Side-chain changes in an antibody Fv designed against a SufE family protein

The target was a SufE family protein from the Alteromonas/Salinimonas group.

Target sequence: MSEALLPIARQVKAAGSWDELTRQLMLAAKTLPAMPAQLKVEANQVRGCQSKVWLAYNPVLSPAFQGYSEAKIIRGVLTVLLEKANDLSGSQRPAYDYTGYLTRLGISRNISQSRADGVAQIIRRLHELAC

Starting Fv: VH: EVQLVESGGGLIQPGGSLRLSCAASGFTVSNFQMSWVRQAPGKGLEWVSVIYTDGDTYYADSVKGRFTISRDNSKNTLYLQMSSLRAEDTAVYYCARLYMYSMRYWGQGTMVTVSS VL: DIQMTQSPFTLSASVGDRVTITCRASQSVDLSVNWYQQKPGKAPKLLIYASSSLQSGVPSRFSGSESGTDFTLTISSLQPEDFATYYCQQDKGFPFTFGQGTKVEIK

Co-folded model of the target and the binder:
């Protein structure tokens, strides 16, 4: 089923080149709320990422998912993922196809393998937190 | 719970200066995009300014060079420093917390009247 | 600047009516349109973001849609608490701009 793109995702999808995609991911990263220091703890750290990434989930908060990455490109991808995750209902979150979402946006083919591995771990964590 | 409370409004002569405050609770002000929006009496809404989490700022052309958005994390407060005030700056000023550019939470506003 | 032209300016309706408010952008804004409700003496409240996404806690009788540069807010069955002024707003680019507002009044 085709789904409407959210504002950040649509800006990223509109990129016509690798350079423009990179610029849009950097701009997306600027929109991500900063994660509170008390949540940047080891228990919230996503394992298997080359740079530090944190994710936390509390379904009664808005936004329910909070996250941060020290690497700007990963932070940009995280921003796109969290825009979607926080738009989903609680019942939709555990099984949403984030990998397919990034592929439709053109992100998957334009990041390095080490970044792709990190992004895969972020997606795994999003599913785990929502269960 | 997220709460925003504006203060510092009042009556001021044209050319004067005024600083508005927006006290935040339930979140840390520097962790979110924050914005000022104003509404002249009986009129619609007009965006004034935004500050990003990294400190970058943007302004409406009508206030550029006269207004400065800022924040103080120790007081968890957003500010709008207004100078060279004009009659057309008369409005209720709201602060808002943004998520992905949408203004998700609003304060109740503070009234600024600029009158000779 | 992107102008948002809202219509009608005033709308009279009865409880239970289907209400439709339209907003036209002067250029493409993609889906970057928000809808706000404002009651007298109160701050605006976000209803719809990204043209059609319903904000948490907003009743499902509110919906948003788009066709090109035309954006629509629909209230499927007007309730007494829905008499208010409604604003569209684009967040595609700075300056963010609002429509002029639509006051929904009791017929």
């Amino acid at each position: 089923m085709s789904e409407a793109l959210l504002p950040i995702a649509r800006q990223v999808k509109a990129a016509g080149s690798w350079d423009e995609l990179t610029r849009q991911l950097m701009l997306a990263a600027k929109t991500l709320p900063a994660m509170p220091a008390q949540l940047k703890v080891e228990a919230n750290q996503v394992r298997g990422c080359q740079s530090k990434v944190w994710l936390a989930y509390n379904p009664v908060l808005s936004p329910a998912f909070q996250g941060y990455s020290e690497a700007k490109i990963i932070r940009g991808v995280l921003t796109v993922l969290l825009e979607k995750a926080n738009d989903l209902s609680g019942s939709q979150r555990p099984a949403y196809d984030y990998t397919g979402y990034l592929t439709r946006l053109g992100i998957s083919r334009n990041i390095s393998q080490s970044r792709a591995d990190g992004v895969a771990q972020i997606i795994r964590r999003l599913h785990e937190l929502a269960c | 719970e997220v709460q925003l409370v504006e203060s510092g409004g009042g009556l001021i002569q044209p050319g004067g200066s005024l600083r508005l405050s927006c006290a935040a609770s339930g979140f840390t002000v520097s962790n979110f995009q924050m914005s000022w929006v104003r509404q002249a009496p009986g009129k619609g809404l007009e965006w004034v300014s935004v500050i990003y989490t990294d400190g970058d700022t943007y302004y409406a052309d009508s206030v550029k060079g006269r207004f400065t958005i800022s924040r103080d994390n120790s007081k968890n407060t957003l500010y709008l420093q207004m100078s060279s005030l004009r009659a057309e700056d008369t409005a209720v000023y709201y602060c808002a917390r943004l998520y992905m550019y949408s203004m998700r939470y609003w304060g109740q506003g503070t009234m600024v009247t600029v009158s000779s | 600047d992107i102008q948002m032209t809202q219509s009608p300016f005033t709308l009279s309706a009865s409880v239970g009516d289907r209400v439709t408010i339209t907003c036209r952008a002067s250029q493409s804004v993609d889906l970057s349109v928000n809808w706000y409700q404002q009651k007298p003496g109160k701050a605006p409240k976000l209803l719809i973001y990204a043209s059609s996404s319903l904000q948490s806690g907003v009743p499902s009788r509110f919906s948003g849609s788009e066709s090109g540069t035309d954006f629509t807010l629909t209230i499927s069955s007007l309730q007494p608490e829905d008499f208010a002024t409604y604003y569209c707003q684009q967040d595609k680019g700075f300056p963010f701009t609002f429509g002029q507002g639509t006051k929904v009044e009791i017929k």

Every structure and effect reported here came from a computer model's prediction of the interface, not from measurement.

1. VL D30L, in CDR-L1, was predicted to be strongly deleterious. The aspartate had rested against target R10, and with leucine the model found no reliable placement for the Fv. Removing a negative charge beside an arginine may have been the cost, although the pair had formed no salt bridge. The starting Fv remained the working design.

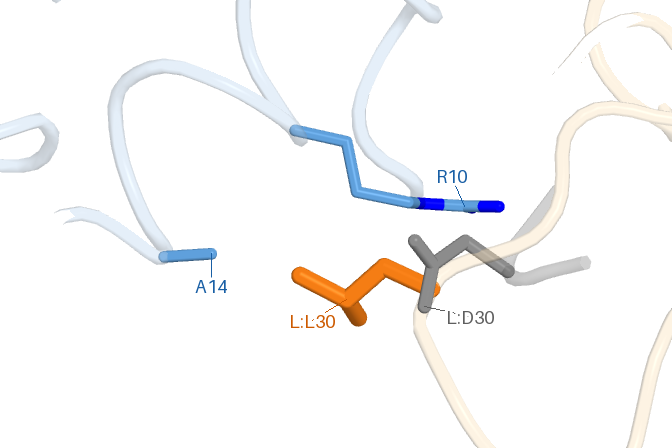
VL D30L beside target R10 and A14, with the old side chain in gray, the new one in orange and target residues in blue. Dashes in these pictures mark polar contacts in a single prediction; a bond that most other predictions lack is treated as absent in the text.

2. With VL D30L/L31N, predicted affinity increased. Both positions still lay against target R10, while VL N31 added a hydrogen bond to the backbone of target L5, which a leucine side chain cannot make. VL E66, in the framework, gained a salt bridge to target R10, and VH Y101 lost contact with target I8. Since VL D30L alone had fared badly, the asparagine made the difference, perhaps by settling the loop so that another acid could reach the arginine. This variant became the working design.

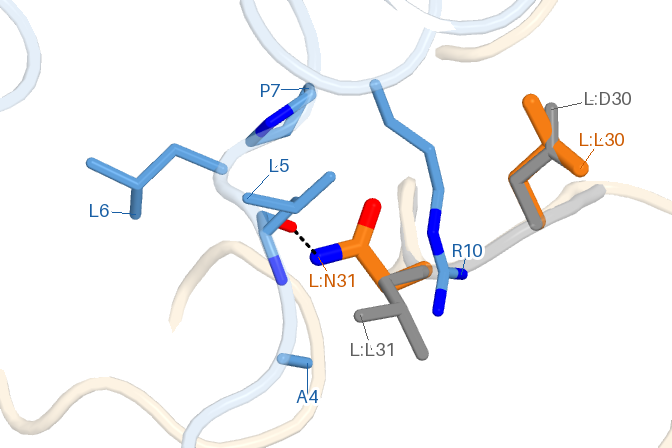
VL D30L/L31N with target A4, L5, L6, P7 and R10.

3. VH S102I, in CDR-H3, made the Fv more likely to bind, by the model. Neither serine nor isoleucine touched the target consistently, so the contacts did not explain the gain. The branched side chain may have steadied the loop. The change was carried forward.

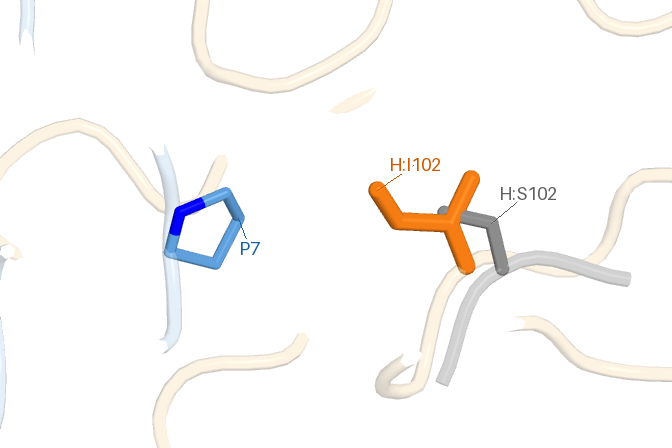
VH S102I with target P7.

4. The variant combining VH Y52F/Y101I with VL Y49F was expected to be a much weaker binder. VH F52 kept the contact with target K30, but VH I101 scarcely reached target T31, where the tyrosine had rested. Lacking a hydroxyl, VL F49 gave up the hydrogen bond to target D87 and lay against target L6 and P7. Either loss could have mattered, and none of the changes was kept.

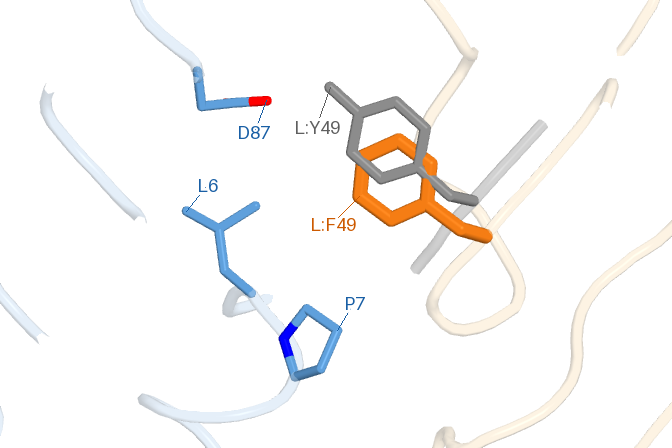
VL Y49F with target L6, P7 and D87.

5. Predicted affinity decreased sharply with VH D54Q and VL S32D, and no dependable complex emerged. VH D54, in CDR-H2, had formed a salt bridge with target K30, which neutral glutamine could not preserve. VL S32 had only grazed target P7, and aspartate would have put a charge near that nonpolar ring. The two possible costs were not separated, and the variant was dropped.

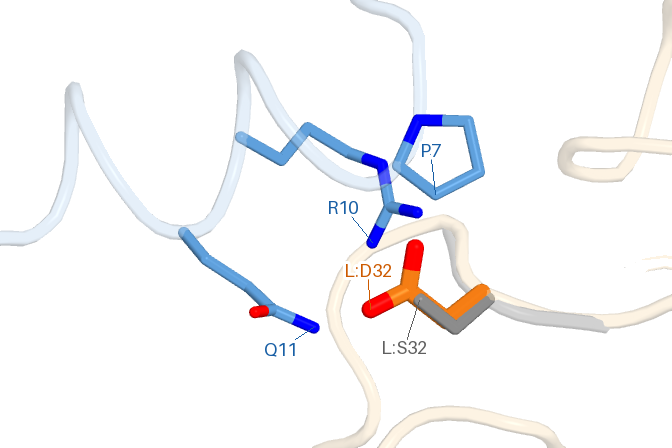
VL S32D, laid onto the earlier design's pose, with target P7, R10 and Q11.

6. VH R97Y with VL S32G was predicted to be neutral. The arginine's hydrogen bond to the backbone of target S62 gave way to glancing contact with target S62 and P63, and VH Y105 also lost its bond to that serine. VL G32 brushed target R10 instead of P7. VL N31 and A50 lost their packing, whereas VH Y101 and I102 met target P7 and VH Y99 settled against target N86. New packing may have offset the losses. The working design stayed as it was.

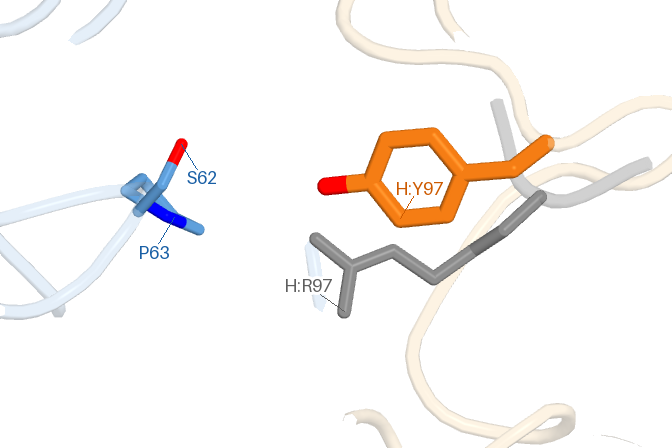
VH R97Y with target S62 and P63.

7. VL L30Y/F94W left predicted affinity about the same. The tyrosine still lay against target R10 and extended to target A14, while VL position 94, in CDR-L3, made no lasting contact with either side chain. There appeared to be room for a ring beside this helix but no evident reward, and neither change was retained.

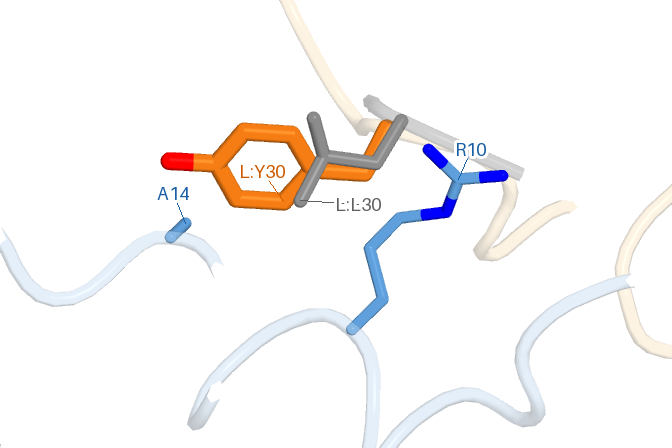
VL L30Y with target R10 and A14.

8. VH N31Y, in CDR-H1, was predicted to be neutral. Packing against target A34 persisted, as did the hydrogen bond to it, which joined the two backbones and needed no particular side chain. The ring also reached target P36, and VH M100 met target L32. These extra contacts brought no clear advantage, and the working design was unchanged.

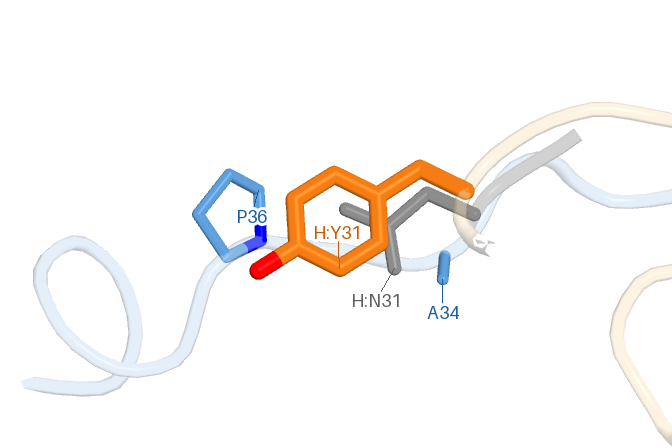
VH N31Y with target A34 and P36.

9. By the model, a variant with VH Y99L/Y101F and VL L30V was far less likely to bind, and its position on the target was uncertain. VH Y99 had lain against target P33 and P63 while hydrogen bonding to target N86 and the L82 backbone. Leucine offered neither ring nor hydroxyl, making it a plausible cause. The other changes, at residues touching target T31 and R10, could also have contributed. All were discarded.

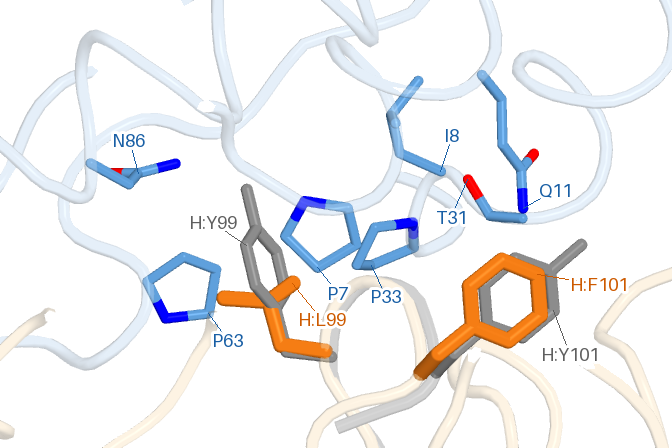
VH Y99L/Y101F with target residues including T31, P33, P63 and N86.

10. VH Y99Q with VL L30E was predicted to be deleterious. Glutamine merely skimmed target S62 and P63, reproducing neither the tyrosine's packing nor its hydrogen bonds. VL E30 stayed against target R10 without forming a salt bridge. The lost contacts suggested that polarity alone could not replace a ring that also positioned a hydroxyl. The variant was set aside.

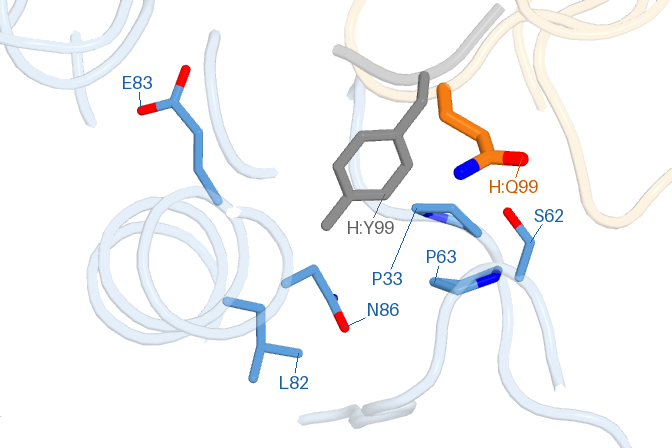
VH Y99Q with target P33, S62, P63, L82, E83 and N86.

11. The single change VH F32L caused a large decrease in predicted affinity. This CDR-H1 phenylalanine had shared target P33 and P63 with VH Y99, and without it the model could not place the Fv with confidence. Proline rings stack well on aromatic faces, so leucine probably lacked the necessary shape despite being hydrophobic. Phenylalanine was retained.

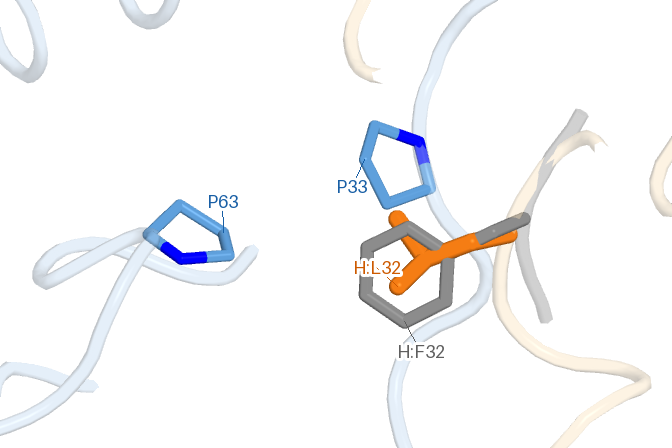
VH F32L with target P33 and P63.

12. A much weaker binder was the expectation for VH R97W with VL Y49P/S53F, and no reliable pose was obtained. The changes removed the side chains that had hydrogen bonded to target S62 and D87, and put a bulky ring where VL S53 had lightly touched target L6. Proline may also have distorted the framework just before CDR-L2. No single cause could be assigned, and the working design stood.

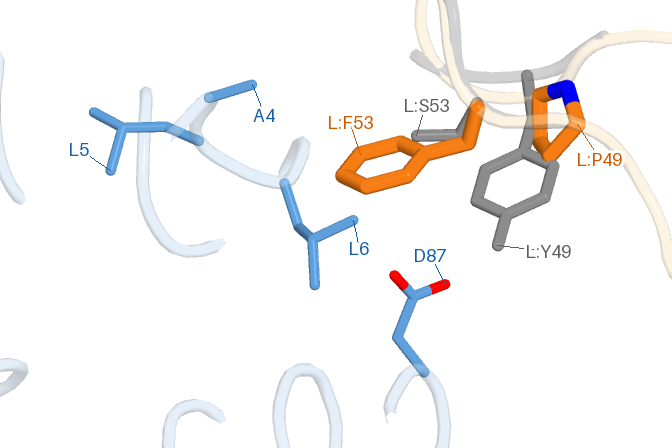
VL Y49P/S53F, laid onto the earlier design's pose, with target A4, L5, L6 and D87.

13. VH N31Y/Q33L with VL D91S was predicted to be beneficial. VH Y31 again kept the backbone bond to target A34 and reached target P36. VH L33 packed against target T31, which glutamine had hardly touched, and VH Y99 added packing with target N86. VL position 91 had no stable target contact before or after. Because VH N31Y alone had been neutral, the gain may have come from leucine meeting the threonine's nonpolar surface, from removal of the VL charge, or from the combination. All three changes entered the working design.

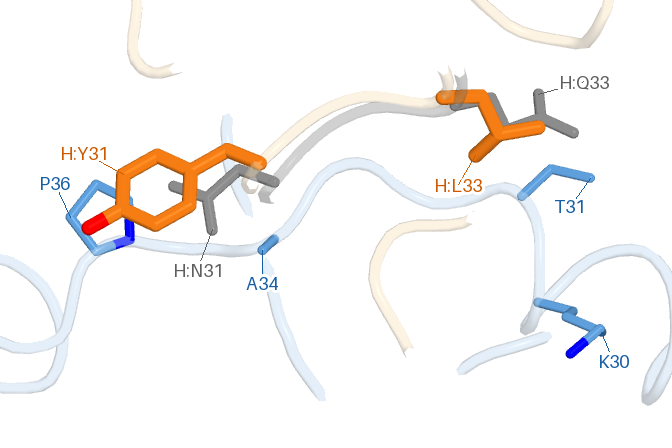
VH N31Y/Q33L with target K30, T31, A34 and P36.

14. With VH Y31L/Y105Q and VL L30I, predicted affinity decreased. VH L31 and VL I30 preserved their predecessors' contacts, but VH Q105 lost the hydrogen bond to target S62. The bond from VL N31 to target L5 and the salt bridge from VL E66 to target R10 also disappeared. New contacts from VH I102 to target P7 and VL K92 to target Q11 apparently did not make up for these polar losses. The variant was not kept.

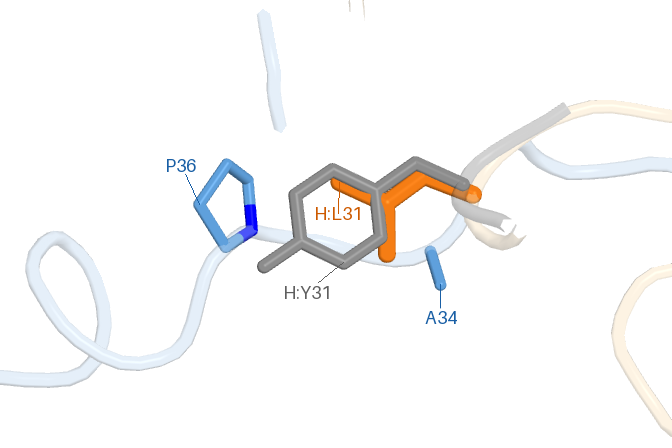
VH Y31L with target A34 and P36.

15. VL S52D/S53G left the Fv about as likely to bind, by the model. VL position 52 grazed target A4 with either residue, VL position 53 made no steady contact, and VL K92 gained packing against target Q11. This part of CDR-L2 seemed too peripheral for these changes to matter, and they were not adopted.

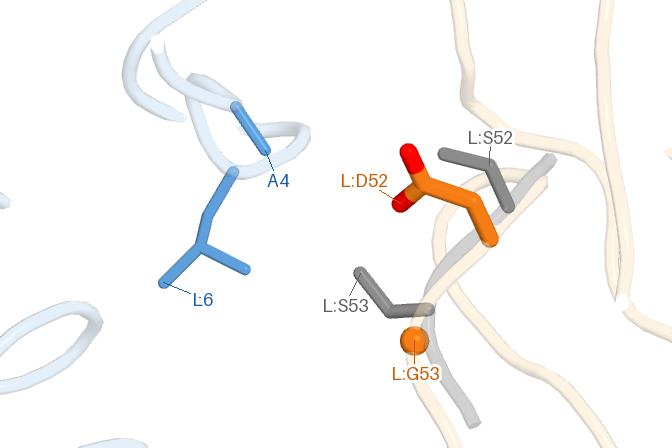
VL S52D/S53G with target A4 and L6.

16. The variant with VH R97I and VL A50G was expected to be a weaker binder. Isoleucine lost the bond to the target S62 backbone, and glycine, lacking alanine's methyl group, kept only a faint contact with target P7. VH Y105 also lost its bond to target S62, and VH Y99 lost its bond to target L82 and its packing on target N86. Unlike in variant 6, no new packing appeared, which may explain the different outcome. The working design was retained.

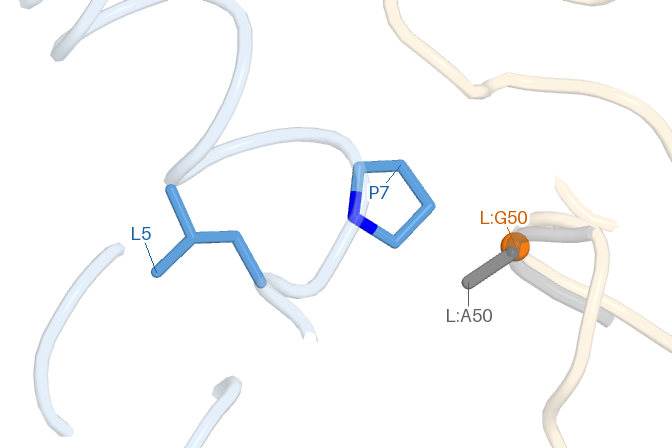
VL A50G with target L5 and P7.

17. VH R97S with VL L30R was predicted to be strongly deleterious. VL R30 brought a positive charge close to target R10 and no longer packed on target Q11, and the VL E66 salt bridge vanished. VH positions 97 and 105 lost their bonds to target S62, and VH Y99 its packing on target N86. VH R104 now bonded to target S62 and VL N31 rested on target A4 and L5, evidently without compensating. Charge repulsion was a likely contributor, though it was not tested alone. The variant was rejected.

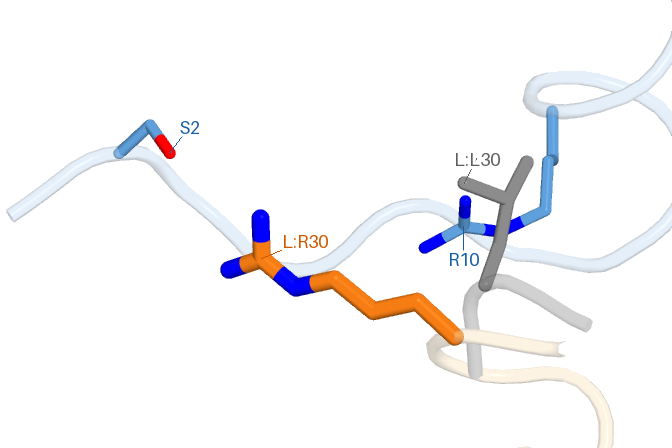
VL L30R, with the old binder laid onto the new pose, beside target S2 and R10.

The best design overall was variant 13, carrying VH N31Y/Q33L/S102I and VL D30L/L31N/D91S. It was expected to be a much stronger binder than the starting Fv, and its interface was modelled with confidence.

Final Fv: VH: EVQLVESGGGLIQPGGSLRLSCAASGFTVSYFLMSWVRQAPGKGLEWVSVIYTDGDTYYADSVKGRFTISRDNSKNTLYLQMSSLRAEDTAVYYCARLYMYIMRYWGQGTMVTVSS VL: DIQMTQSPFTLSASVGDRVTITCRASQSVLNSVNWYQQKPGKAPKLLIYASSSLQSGVPSRFSGSESGTDFTLTISSLQPEDFATYYCQQSKGFPFTFGQGTKVEIK

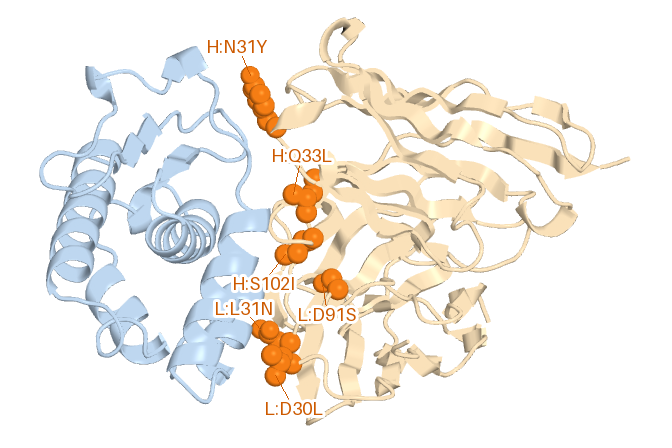
The final complex, with the target in pale blue, the Fv in pale orange and side chains that differ from the start as orange spheres.

Against this target, the predictions favored aromatic rings on target P33 and P63. The evidence was clearest for VH F32 and suggestive for VH Y99, which also hydrogen bonded to target L82 and N86. Around them, the best design set nonpolar or aromatic side chains at VH L33, M100 and Y101 against a surface that included target I8, T31 and T79, and met target K30 with VH Y52 and the acids VH D54 and D56. VH R97 and Y105 bonded to target S62, and VL Y49 to target D87. Near target R10, leucine at VL 30 was favored only with asparagine at VL 31, while VL E66 supplied the countercharge. Isoleucine was preferred to serine at VH 102 despite making no steady contact.

The predictions argued against replacing the rings on the prolines and, less directly, against placing positive charge beside target R10 or removing polar partners of target K30, S62 and D87 without compensation. Extra contact with target A14 or P36 brought no evident predicted gain.